# A nanobody against a Streptomyces MmcQ/YjbR protein

The starting design was a nanobody modelled with all three CDR loops and part of its framework against the target, a Streptomyces protein of the MmcQ/YjbR DNA-binding family, or possibly one domain of it. All structures and changes in binding described here were computed, and none was checked by measurement.

Target sequence: MSASGDRLQDTARRAALALPDVSHGYPFTPGLDVYKVAGKVFLIVTDDPDEQIITVKCEPEHARAHVRGYASITPGRYLDKRHWISLGPGPGITERLITDAVEDSYDLVAERLPRPAPRVRRARRRRVVPEPPADPRRLRQGQ

Starting nanobody: QVQLQESGGGLVQAGGSLRLSCAASGNTFSDNMMGWYRQAPGKEREFVAAITDGGRTNYADSVKGRFTISRDNAKNTVYLQMNSLKPEDTAVYYCASGFGEYWGQGTQVTVSS

In silico complex, binder last:
Amino acid sequence: MSASGDRLQDTARRAALALPDVSHGYPFTPGLDVYKVAGKVFLIVTDDPDEQIITVKCEPEHARAHVRGYASITPGRYLDKRHWISLGPGPGITERLITDAVEDSYDLVAERLPRPAPRVRRARRRRVVPEPPADPRRLRQGQ
Amino acid sequence: QVQLQESGGGLVQAGGSLRLSCAASGNTFSDNMMGWYRQAPGKEREFVAAITDGGRTNYADSVKGRFTISRDNAKNTVYLQMNSLKPEDTAVYYCASGFGEYWGQGTQVTVSS
């Protein structure tokens, strides 16, 4: 366990909980804290002191670029390696990068429904209240 | 993009066993965590078991020690071996992928006393 791994995971959790309509919990394994919007996963925090990573959705071209550009970014654990990346602590893994990765993943997942209006990144002002996961139900799009 | 089909459900006496299978289609089955859920009449769907892409497993407390999840990546199939079945195990069992983004149609398991 390291302070930089704790900071990475705390940063990711804070970023996720600041977004609207987020729920989280441990629906599959006790070591994976899974964050969802509209019933869809956008962030996984690995609660293992020997593997302090986060896993987020990313467009395939951007995912490949991240893996090439950062020593501690790898193809995503647990899910489709083309669309998911895992971030560990390391060179260049700043709080801004982590926050952007979480928000971008959320936007990709929330935009899976047909939506004509463009989104505005980081203009969100809503407070998210964490909830235990219940079941894979759709969340409302009130944002 | 993932299609899931369960099989192996049926009627069995308490104390008996069943093996459920879930055939998956899709390019990335071996990358995906797979799981089993169940839903009894009038109840919410509940977690039963999960297996990661690396083979790590997890179970709901109510089935631990009785049920075993496994996968065969060459056959794109995940299994649930259910032993020492109890009437409270009666439910429709669903296979799931992508942390619940893709679901099968379900297979009925009925355990009679």

Numbering runs sequentially along each chain, with no antibody scheme. The nanobody's F99, in CDR3, sat among the target's F28, L32, V34, V41, I44, Y78 and L79. Framework residues Y37 and F47 also leaned on target F28. CDR1 hydrogen bonded to the backbone of the target loop from Y78 to D80, and D53 in CDR2 formed a salt bridge with target K81.

Each round made one or two swaps in the template, meaning the best nanobody so far.

## CDR1, CDR3 and the hydrophobic patch

Round 1 tried D31N in CDR1, which scored below the template. D31 had shared a backbone hydrogen bond with target L79 and rested on K81, close to the like-charged D80. An amide should ease that repulsion, yet the variant could not be placed reliably on the target, leaving the cause unclear.

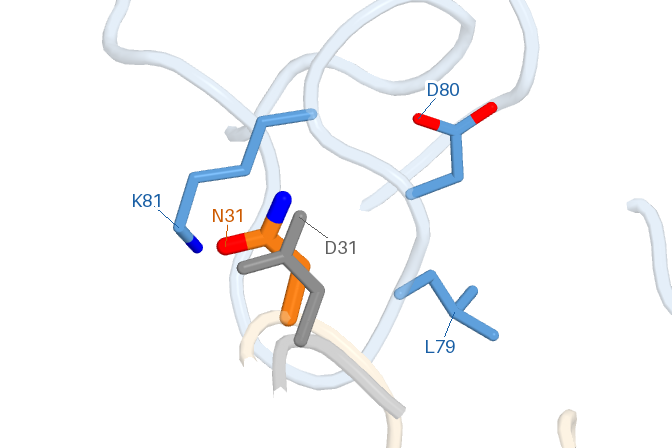
D31N beside target L79, D80 and K81, with the old side chain gray, the new one orange and target residues blue. Each close-up shows one of several predicted models, with close polar atoms joined by dashes; some don't hold up in repeat predictions, and the text doesn't count them.

Round 2 paired D31G with F99Y and was predicted to bind worse. Glycine removed the side chain lying on target K81, while tyrosine added a hydroxyl at a position surrounded by largely nonpolar groups. No dependable pose emerged, and either swap could have been responsible.

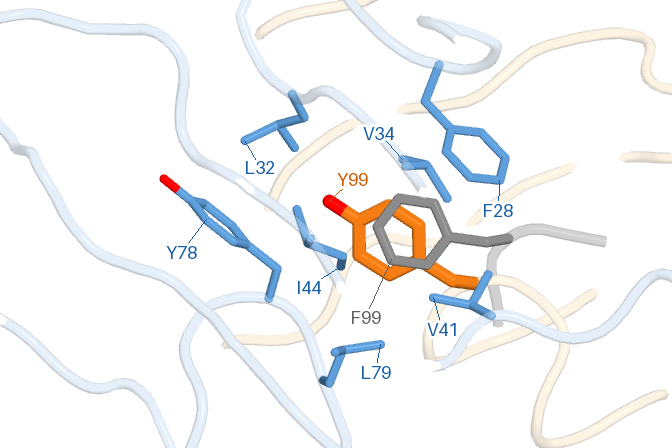
F99Y among target F28, L32, V34, V41, I44, Y78 and L79.

With F99E and G100K in round 3, predicted affinity decreased. The binder's G100 had only grazed target F28, but F99 had been deeply engaged. Burying a carboxylate in its place would probably be costly, though the uncertain pose could not separate the swaps.

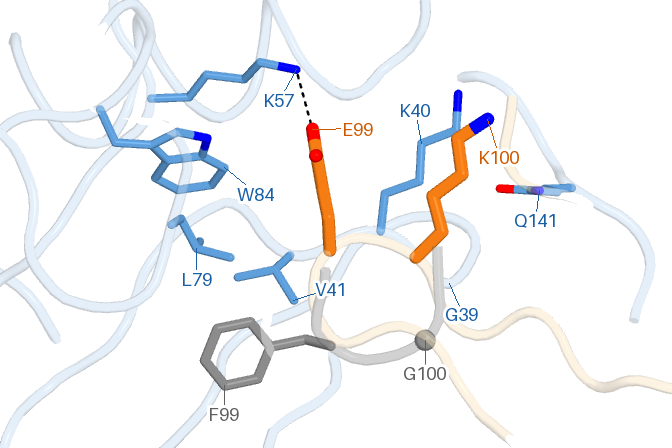
F99E and G100K with target G39, K40, V41, L79 and W84.

D31R, in round 4, was computed to be unfavorable. Arginine might pair with target D80, but it would also bring positive charge toward K81. The model settled on no clear arrangement that could show which mattered.

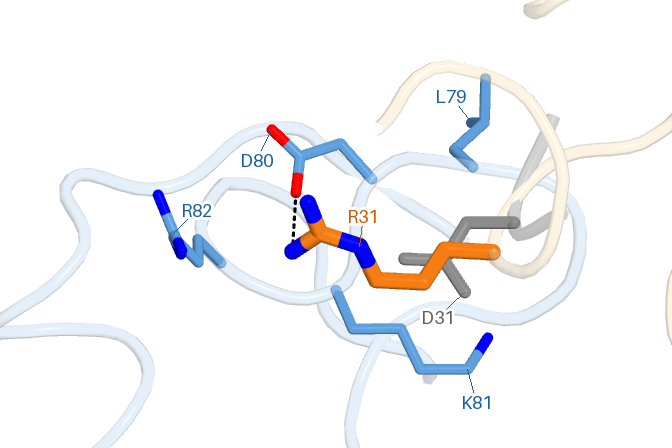
D31R next to target L79, D80, K81 and R82.

Round 5 combined D31M and N32W, and scored below the template. The binder's N32 had hydrogen bonded to the backbone of target D80, a bond that bulky tryptophan might struggle to reproduce. The variant's placement was too doubtful to check this.

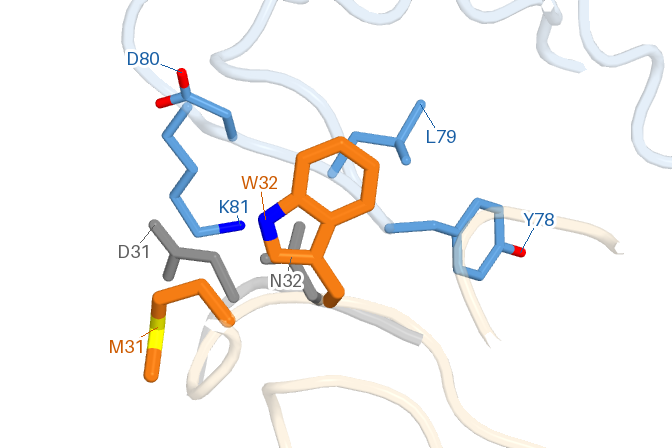
D31M and N32W along target Y78, L79, D80 and K81.

Round 6 brought E101R and Y102R to CDR3, and the pair was predicted to bind worse. E101 had lain against target K40, while Y102 had no lasting contact. Added positive charge near that lysine is a plausible penalty, although no trustworthy pose was available to support it.

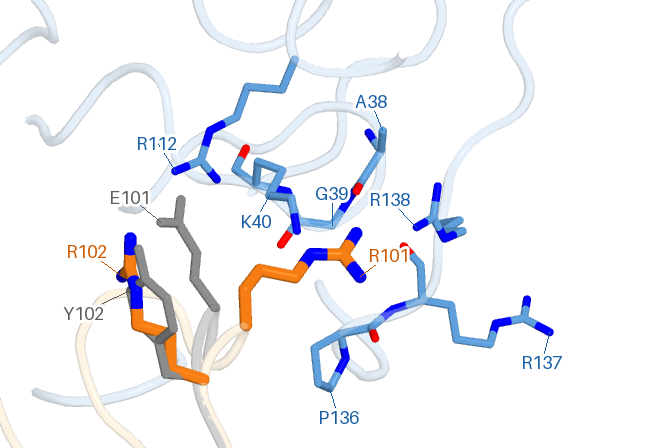
E101R and Y102R, laid onto the earlier pose, near target A38, G39, K40 and R112.

Predicted affinity fell with T28V and D31E in round 7. The binder's T28 had only brushed target D80 and R82. Valine removed its hydroxyl, and glutamate lengthened the acid beside target K81. Both changes were modest, and with the pose unresolved, contacts offered no explanation.

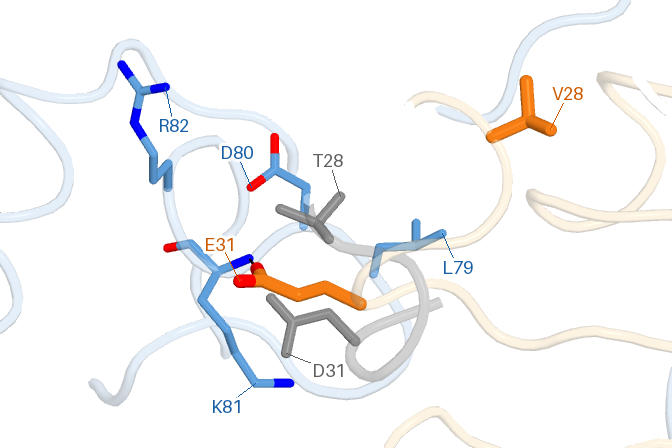
T28V and D31E near target L79, D80, K81 and R82.

Round 8, D53M with F99N, was computed to be unfavorable. Methionine cannot keep the salt bridge to target K81, and asparagine is small and polar for the patch that F99 had filled. Either loss might explain why no convincing complex appeared.

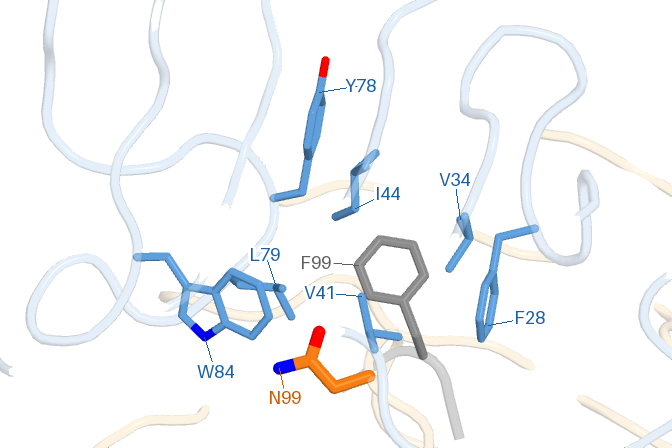
F99N, laid onto the earlier pose, among target F28, V34, V41, I44, Y78 and L79.

F99R, alone in round 9, scored below the template. Its pose was also uncertain, but this time the cost belonged to one position. The target's hydrophobic patch probably suits a nonpolar ring better than a charged side chain. The starting design remained the template.

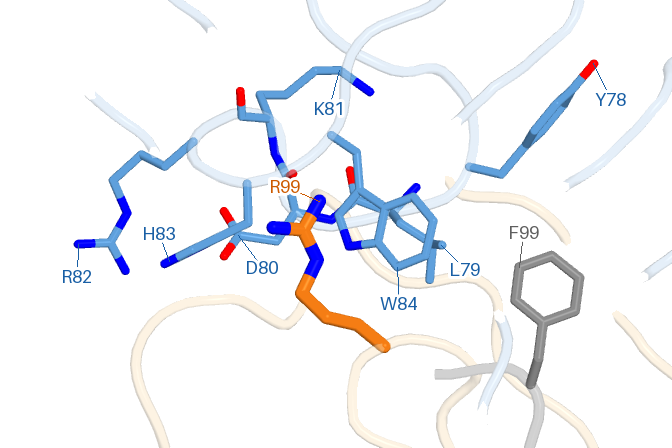
F99R, laid onto the earlier pose, with the target stretch from Y78 to W84.

## CDR2 and the base of CDR3

Round 10 made G54D and N58H in CDR2, and predicted affinity increased. N58 had hydrogen bonded to the backbone of target F28 and touched T29 and P30, whereas H58 kept only T29. Position 54 had no stable partner before or after.

Elsewhere, the binder's M33 and T52 settled against target Y78, while its R56 came near the like-charged target R77. Better packing on Y78 may have outweighed the drawbacks. Both swaps were carried forward.

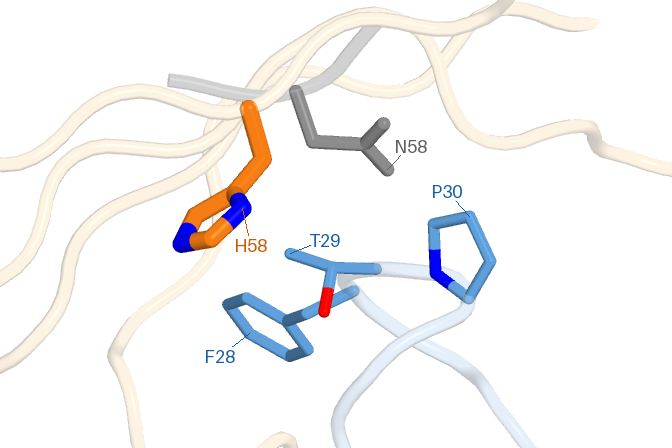
N58H beside target F28, T29 and P30.

S97D, at the base of CDR3 in round 11, was predicted to bind worse. S97 had made no consistent target contact, and the variant lacked a reliable pose. The new charge may have disturbed the loop that presents F99, but the contacts did not say.

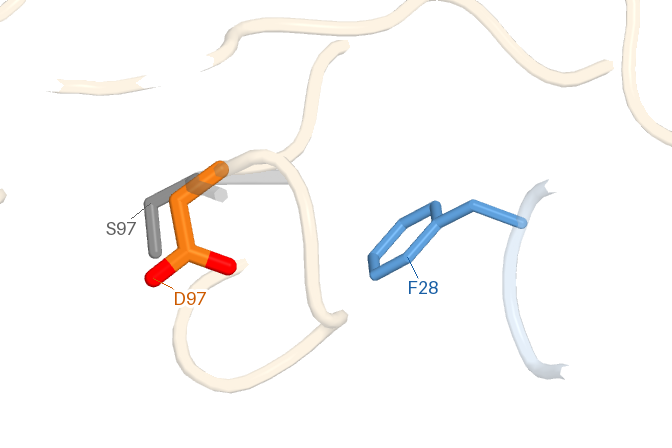
S97D with target F28.

Round 12 introduced R56K and G98Q, which together scored above the template. R56 had formed a salt bridge with target E51 while sitting near R77, and K56 did neither. The binder's D54 now paired with R77, perhaps more easily without an arginine alongside.

Q98 rested on target L79, which glycine had hardly reached, and F99 added a contact with target P27. Either swap could have helped, and both joined the template.

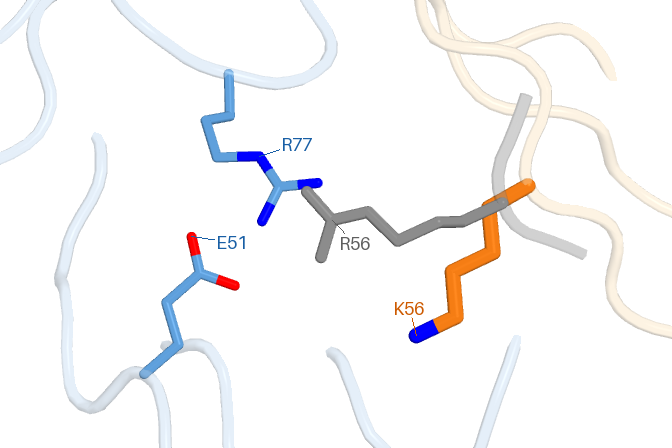
R56K near target E51 and R77.

## The loops around the central patch

Round 13 tested D31H, and predicted affinity decreased. In this template, D31 touched target D80 and K81 and hydrogen bonded to the backbones of L79 and K81. Histidine kept only the D80 contact, suggesting a poorer fit along this loop.

The binder's D54 also lost its salt bridge to target R77, K56 moved near that arginine, and F99 left target P27.

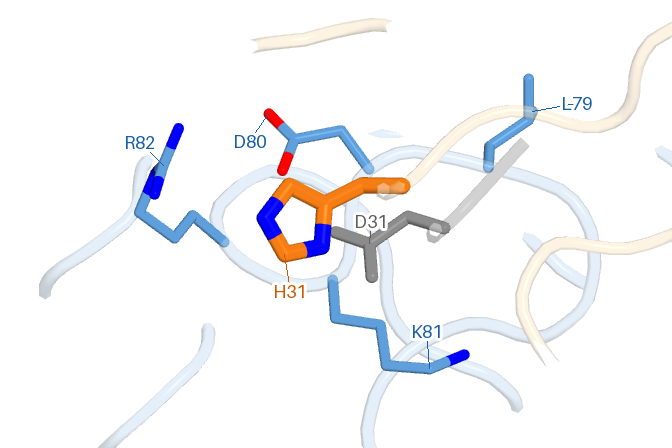
D31H beside target L79, D80, K81 and R82.

T28L and H58Y, in round 14, were predicted to bind far better. Y58 kept the histidine's contact with target T29 and also reached L32, plausibly because its larger ring covered more nonpolar surface. The binder's L28 made no regular contact, where threonine had skimmed target D80.

The gain came despite losing backbone hydrogen bonds from binder D31 to target L79 and from binder Y37 to target P27, along with the F99 contact on P27. The pair became part of the template, with neither swap's share isolated.

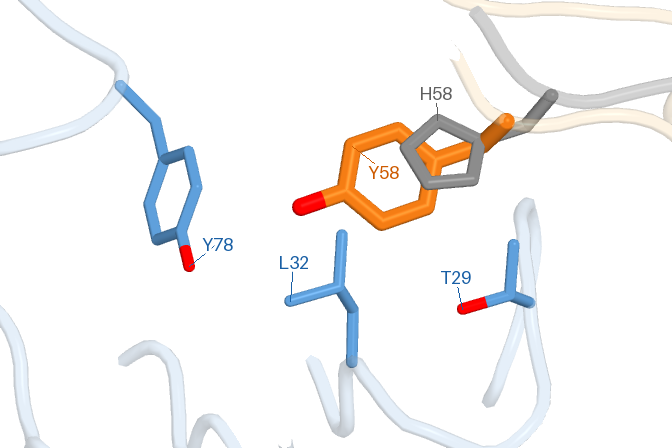
H58Y with target T29, L32 and Y78.

Round 15 combined K56M with Y58A and scored below the template. K56 had by now formed a salt bridge with target D48, whereas methionine merely grazed R77. Alanine gave up target L32 and scarcely reached T29. The binder's Y37 regained its bond to target P27, apparently too little to offset the lost charge pair and ring.

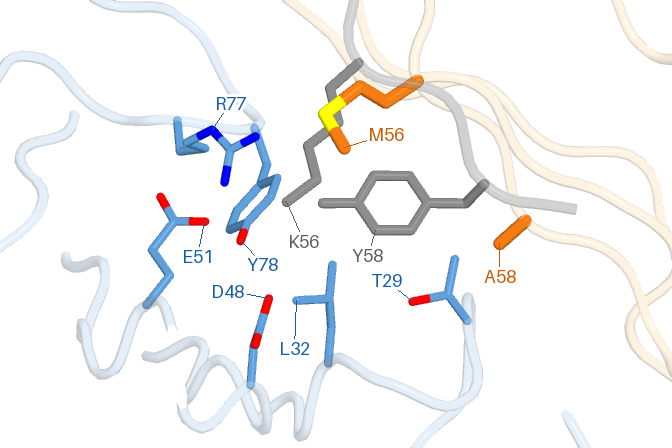
K56M and Y58A with target T29, L32, D48, E51, R77 and Y78.

F99L, in round 16, was computed to be unfavorable. Leucine still met target F28, V41, I44 and L79, but lost V34, Y78 and the backbone hydrogen bond to K36. The binder's Y58 slipped off target L32, while A96 gained a contact with F28. Being nonpolar seemed insufficient here without phenylalanine's size and shape.

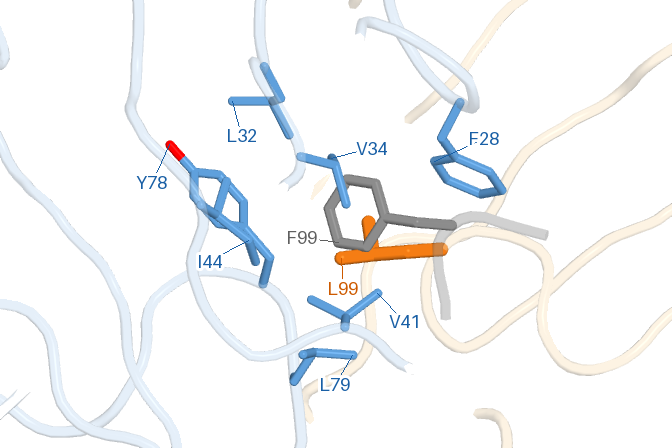
F99L among target F28, L32, V34, V41, I44, Y78 and L79.

Round 17 made the reversions L28T and K56R, and predicted affinity dropped sharply. The binder's T28 again brushed target D80. R56 traded lysine's salt bridge with target D48 for one with E51 and sat near R77, which lost its pairing with binder D54. Y58 also let go of target L32.

Hydrogen bonds from binder D31 and D53 to the backbones of target L79 and Y78 did not compensate. As in round 12, arginine seemed an awkward neighbor for R77, though position 28 may have contributed.

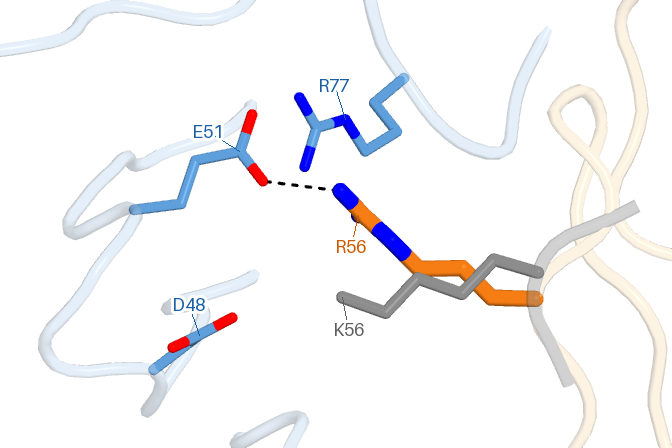
K56R with target D48, E51 and R77.

Round 18 tried D31E alone, and it was predicted to bind better. Glutamate preserved the packing on target D80 and K81 and the hydrogen bond to the K81 backbone, while its extra length apparently moved the charge clear of D80. The binder's E101 also gained a hydrogen bond to the backbone of target V41.

This swap was kept. It had scored below the starting design when paired with T28V in round 7, so its value may depend on the surrounding sequence.

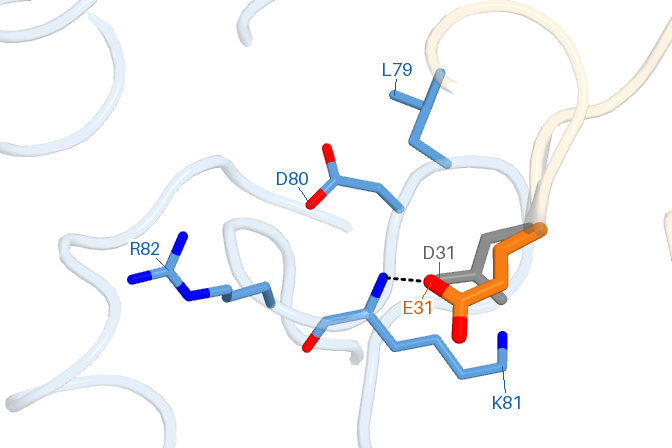
D31E beside target L79, D80, K81 and R82, with the old binder laid onto the new pose.

## The whole interface

The round 18 design was the best overall, with a confidently modelled interface, and was predicted to bind far better than the start. It carried T28L, D31E, G54D, R56K, N58Y and G98Q.

Final nanobody: QVQLQESGGGLVQAGGSLRLSCAASGNLFSENMMGWYRQAPGKEREFVAAITDDGKTYYADSVKGRFTISRDNAKNTVYLQMNSLKPEDTAVYYCASQFGEYWGQGTQVTVSS

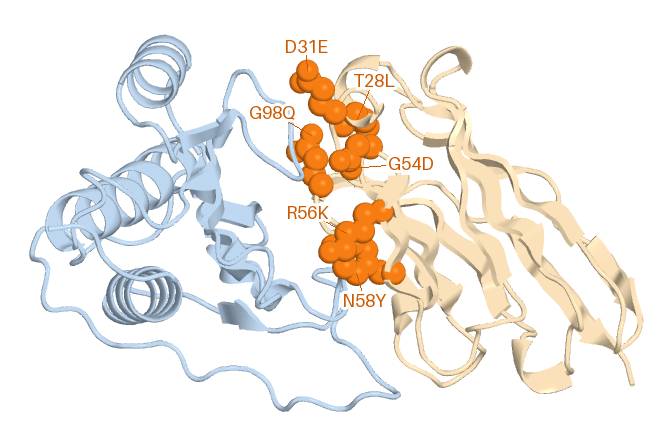
The final complex, with the target pale blue, the binder pale orange and side chains that differ from the start as orange spheres.

The predictions favor phenylalanine at binder position 99, filling the target's hydrophobic patch, with Y37 and F47 covering target F28. Nearby, they favor M33 and T52 on target Y78, Q98 on L79 and a tyrosine at 58 against T29.

Around that center, the preferred design matches charges: binder D53 with target K81, D54 with R77 and K56 with D48. Binder E101 lies against target K40, while E31 and N32 hydrogen bond to the backbone of target K81 and D80. Several of these choices, like the binder's L28, were only tested in pairs.

The predictions argue against a smaller or charged residue at 99, an acid at 97, and asparagine, histidine or arginine at 31. More tentatively, they disfavor arginine at 56 beside target R77 and added positive charge near target K40.